The target was a DUF5994 family protein from Nocardioides, or possibly one domain of it.

Target sequence: MVTRDPAARLALARTVGRADVHGAWWPRGRVLEREVVGLFLAWPPEEGLICRVDYWPPDWTDAPVAVAVPGRRGPLRLGHLSARHPHRVVLRLLDGQRRLLSLVPSTAPLAVGVRRLDAIRRPPPDPHAPRRMDR

Starting minibinder sequence: DKLLTKKEFQEKMRNGPGSDLAEDLGFPSEDAFLDFLSSIYDKAKEKYKGEKPTLKQLEKAIRDYLFA

This is the structural model for those sequences.
Amino acid sequence: MVTRDPAARLALARTVGRADVHGAWWPRGRVLEREVVGLFLAWPPEEGLICRVDYWPPDWTDAPVAVAVPGRRGPLRLGHLSARHPHRVVLRLLDGQRRLLSLVPSTAPLAVGVRRLDAIRRPPPDPHAPRRMDR
Amino acid sequence: DKLLTKKEFQEKMRNGPGSDLAEDLGFPSEDAFLDFLSSIYDKAKEKYKGEKPTLKQLEKAIRDYLFA
């Protein structure tokens, strides 16, 4: 099946490691066991392989520690984020890198969800003019 | 893009920041994980005509194992 997504509802920032948030994820519900499979399957292969997902339990109605992914040998492991990281998920990739995603509430209206995803695609504002000016 | 030796690959996968990759992938011990990585390395090297593989080629080999 070829996905034309927006069904994945995932946006990734273009700049590597410069933003506080590397992407935004807009799940379709609050059952993480179901939603994380969709995230895993939508994750671009060129962005690396997800090996672990850490989440903040109050964002979700369940508390999975492992989830079976269709076609994958062995389960996808999950863990918890502290209360210092509400409305976030952290992905650990096979190469040891991490990706921080902001979580758009599943109930967000379409226009709000689209704006949240689009905001990730824009570079953050730069209040600094160049520090030096050649004269 | 860097070509890796088997030792470099094992070290990279073992020592990543915040990494519990052996546990995350369900290996019962560090030694079992290193043996797995050695196997992956050998398969990748065979696939790429005996040349030292890149990290991307090694990651693809792990992905292929997981979805075999």

All structures and binding outcomes were computed, and none was measured in the laboratory.

With I62V and L66R, the binder was predicted to be far poorer than its parent, the starting design. Binder I62 had packed against target L94, and L66 had formed a backbone hydrogen bond with target R73. The mutant could not be placed reliably on the target. Valine may have been too short, or the new arginine repelled by target R72 and R73.

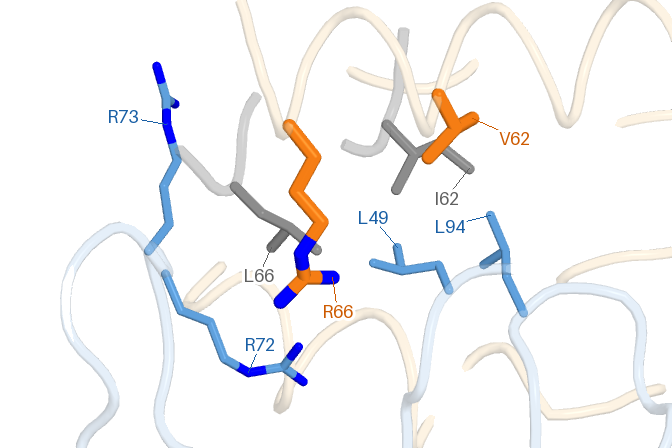
L66R and I62V near target L49, R72, R73 and L94, with old side chains gray, new ones orange and target residues blue. Throughout, dashed lines are the polar contacts of just the one model drawn; the text counts only contacts that most of the models share.

Upon D1E and D24E, the modelled complex formed far more readily, and this mutant became the parent. Position 1 made no steady contact either way. In helix 2, D24 had formed a salt bridge with target R52. In a shifted pose, the longer E24 paired with target R72, packed against P75, L76 and R77, and hydrogen-bonded to the R77 backbone. Binder K12, P17 and D20 gained packing, while L21 left target C51 and L94. The rearrangement plausibly explained the gain, although neither substitution was tested alone.

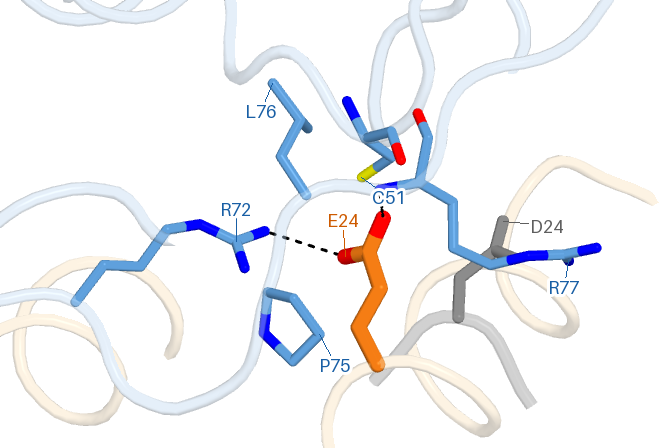
D24E near target R72, P75, L76 and R77, with the old binder laid onto the new pose.

The E23Q/L66I/F67L mutant looked like a far worse binder in the prediction. Q23 hydrogen-bonded to target R77, and I66 kept the contacts of leucine. L67 still packed against target F40 and R72 but lost G71. Despite some new packing elsewhere, binder D20 also lost its salt bridge with target R52. Less charge pairing and a smaller side chain at 67 may both have contributed.

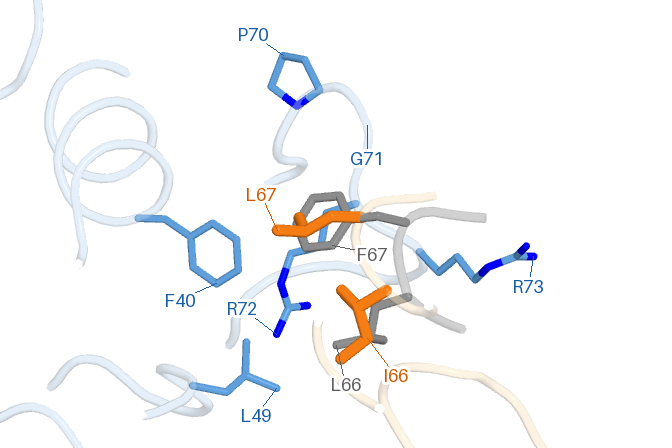
L66I and F67L near target F40, L49, G71, R72 and R73.

On the prediction, E23S, E24M and L66A together would make binding much weaker. No dependable pose emerged. The substitutions removed two acids facing target R72 and R77 and truncated a leucine that had packed against target L49 and R72, so both charge pairing and nonpolar contact probably suffered.

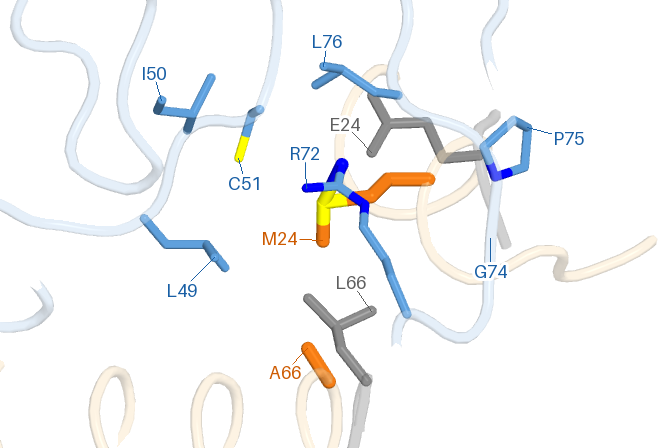
E24M and L66A near target L49, R72, P75 and L76.

After K56D and I62M, the binder was expected to hold the target far more loosely than the parent did. In helix 4, K56 had hydrogen-bonded to the backbone of target E46, and I62 had packed against target L94. The mutant's position was uncertain, but an aspartate side chain could not donate that bond and may have been repelled by target E46 and E47.

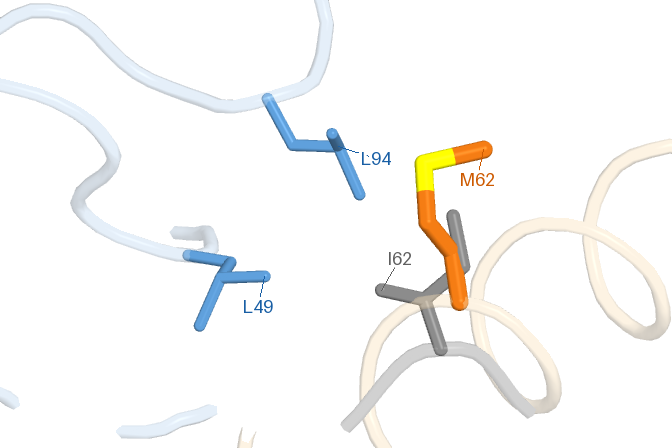
I62M near target L49 and L94.

K12R, L25F and K56L together gave what was likely a much poorer binder in the model. The original residues had contacted target D95, R73 and the E46 backbone, respectively. No convincing complex was obtained. Leucine at 56 lacked a side-chain hydrogen-bond donor, and phenylalanine at 25 may have crowded the target loop.

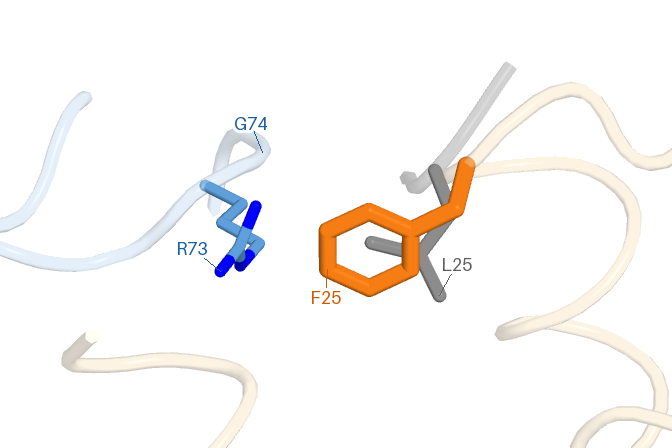
L25F near target R73 and G74.

Upon Y65V and A68G, the predicted complex formed far less readily. Binder Y65 had packed against target R73 and made a backbone hydrogen bond with it, whereas the terminal A68 had only grazed it. The mutant did not settle into a reliable pose. Aromatic rings pack well against arginine, and valine and glycine both favor helices less, so the end of helix 4 may have lost contact and order.

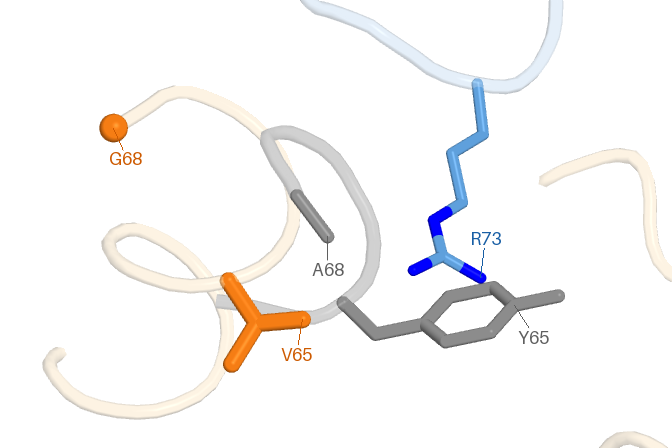
Y65V and A68G near target R73.

The E23Q/R63H mutant was modelled as a much worse binder than the parent. E23 had packed against target R77, and R63 against target P45. With no trustworthy pose, the cause remained open, although losing an acid beside an arginine and shortening the side chain at 63 were both plausible costs.

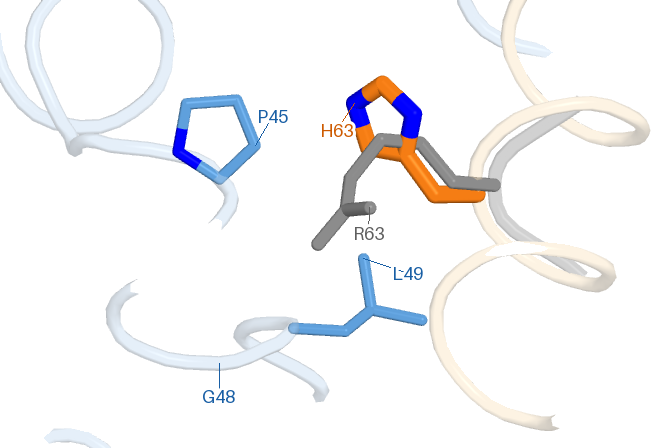
R63H near target P45, G48 and L49.

According to the prediction, E23R and E24Y would weaken binding greatly. R23 placed a positive charge close to target R77. Y24 packed against target A66, P75 and R77 but lacked the salt bridge with R72 and the hydrogen bond to the R77 backbone. Binder R63 gained a hydrogen bond to the backbone of target G48, which apparently did not offset the poorer charge match.

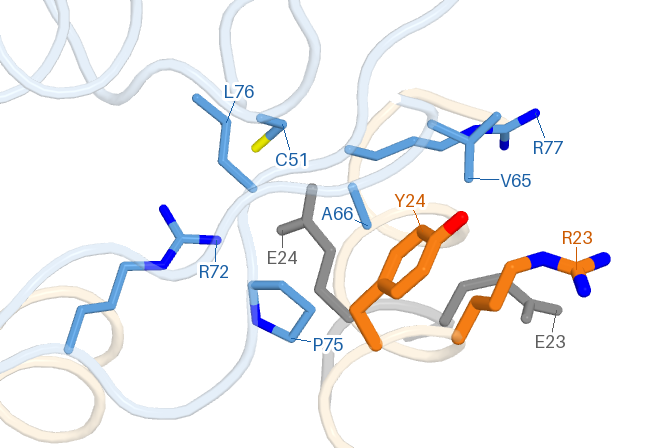
E24Y and E23R near target A66, R72, P75 and R77.

After E23D and R63Y, the binder was predicted to hold on more loosely. D23 formed a salt bridge with target R77, where E23 had only packed. However, Y63 merely brushed target P45 and L49, and binder K12 lost contact with target D95. The lost packing may have outweighed the new salt bridge.

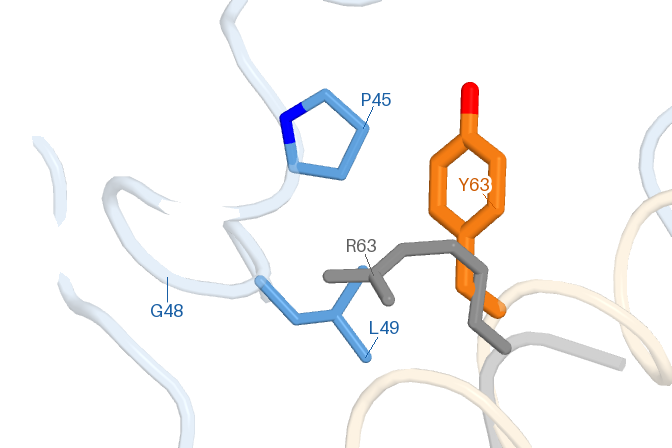
R63Y near target P45, G48 and L49.

D20N with R63Y was likely a far poorer binder, as computed. D20 had packed against target C51, R52 and R77 and formed salt bridges with R52, R77 and R92. Asparagine removed that charge without adding packing surface, and tyrosine again replaced the arginine lying against target P45. No reliable pose was found, so the two effects could not be separated.

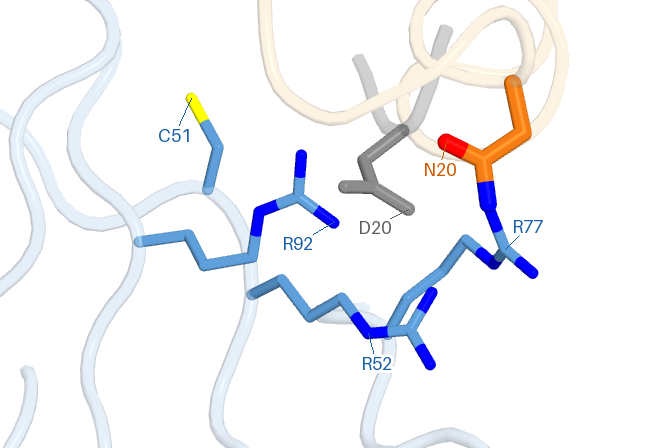
D20N near target C51, R52, R77 and R92, with the mutant laid onto the earlier design's pose.

Upon D20Y and A22L, the modelled complex formed more readily, and this mutant became the parent. Y20 gave up the salt bridges but still packed against target C51, R52 and R77, while position 22 made no steady contact before or after. Binder E24 gained a salt bridge with target R77 and lost packing on L76, binder P17 moved from target L94 to C51, and binder E23 stopped packing on target R77. A ring lying against the arginines may have compensated for the charge, and L22 may have stabilized the binder itself.

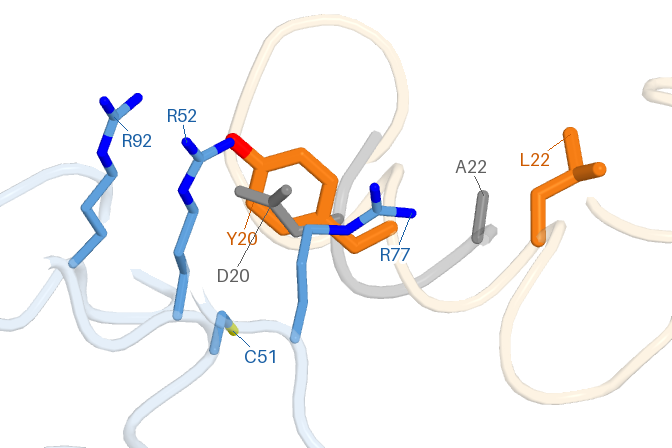
D20Y and A22L, shown with target C51, R52, R77 and R92.

The E59M/I62L mutant looked like a far worse binder in the prediction, and its placement was unresolved. E59 had packed against target G48, L49 and L94 and hydrogen-bonded to the L49 backbone, while I62 had only lightly touched L49 and L94. Methionine is a poor hydrogen-bond acceptor and may have left that backbone without a partner.

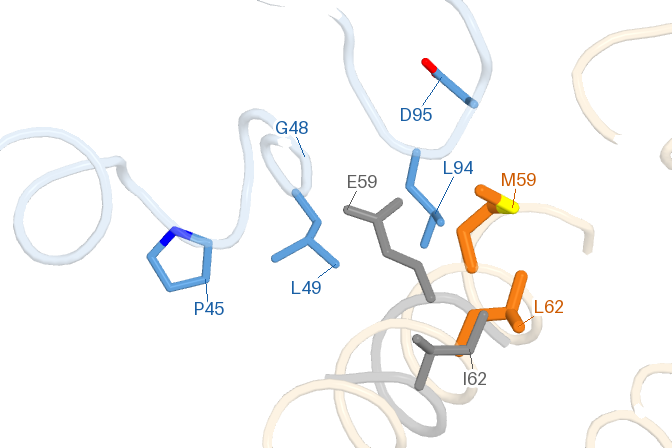
E59M and I62L near target G48, L49 and L94.

On the prediction, G18D, K52G and R63Y would make binding much weaker. Binder G18 had lain just within reach of target C51 and L94, and K52, in a loop, had made no steady contact. R63 had packed against target P45 and L49 and hydrogen-bonded to the G48 backbone. The model gave no credible pose. A charge beside nonpolar residues and the loss of the arginine's contacts were possible causes.

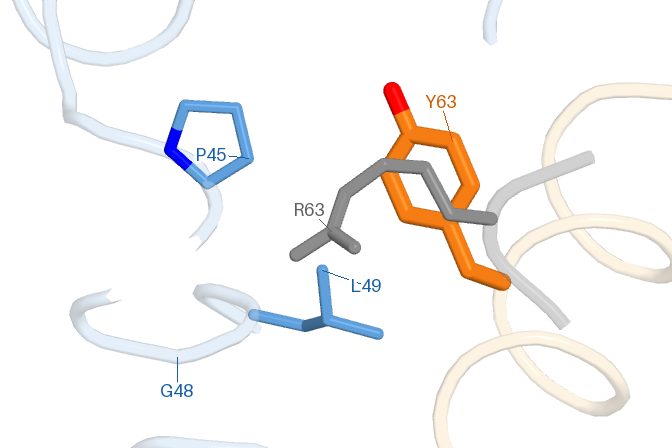
R63Y near target P45, G48 and L49.

After Y20W, L21F and E24D, the binder was expected to hold the target more tightly, and this mutant became the parent. W20 kept the contacts with target C51, R52 and R77 and added R92. F21 packed against target C51, whereas L21 had only skimmed R72. The shorter D24 kept the salt bridge with target R77 but lost R72, P75 and the backbone hydrogen bond. Binder L66 gained packing on target L49. Broader aromatic packing may have outweighed the losses, though no substitution was isolated.

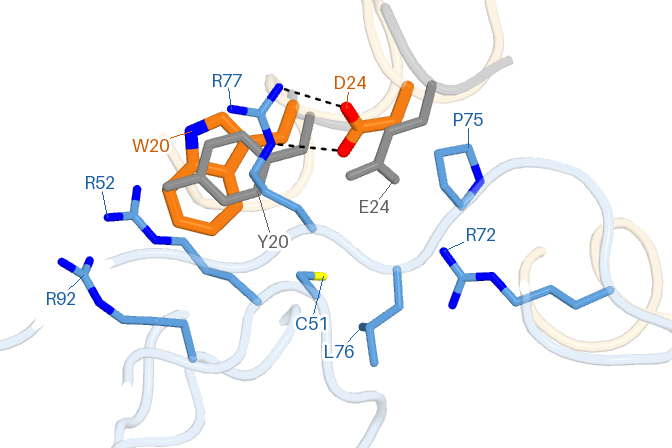
Y20W and E24D near target C51, R52, R72, R77 and R92.

F21E, D24N and L55N together likely made a far poorer binder in the model. E21 formed a salt bridge with target R72 but no longer packed against C51, and binder W20 lost C51 as well. N24 lost the salt bridge with target R77, and N55 lost the leucine's contact with target D95. The new charge pair apparently could not replace these interactions.

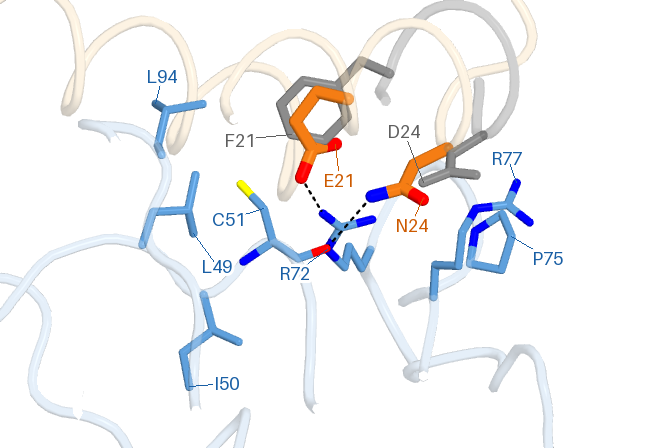
D24N and F21E near target C51, R72, P75 and R77.

The best design overall was the Y20W/L21F/E24D mutant, which had a confidently modelled interface and was predicted to bind far better than the starting design. Its net changes were D1E, D20W, L21F and A22L, with position 24 back at aspartate.

Final sequence: EKLLTKKEFQEKMRNGPGSWFLEDLGFPSEDAFLDFLSSIYDKAKEKYKGEKPTLKQLEKAIRDYLFA

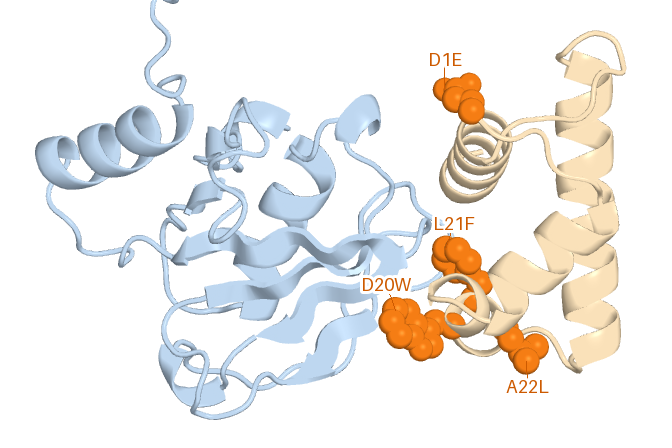
The final complex, with the target pale blue, the binder pale orange and side chains that differ from the start as orange spheres.

On binder helix 2, the predictions favored a large aromatic residue at 20 against target C51, R52, R77 and R92, with F21 and P17 also covering C51. They favored glutamate at 23 and either acid at 24, facing target R77, and retained L25 against target R73.

On helix 4, they favored the original residues. K56, E59 and R63 supplied hydrogen bonds to the backbone of target E46, L49 and G48, respectively. Y65, L66 and F67 supplied bulky side chains against target F40, L49 and the G71–R73 loop, with backbone hydrogen bonds from 65 and 66 to R73.

The predictions disfavored neutral or basic residues at 23 and 24, smaller side chains at 65–67, and replacement of the hydrogen-bonding residues of helix 4. Because every mutant combined substitutions, these preferences remained inferences for any single position.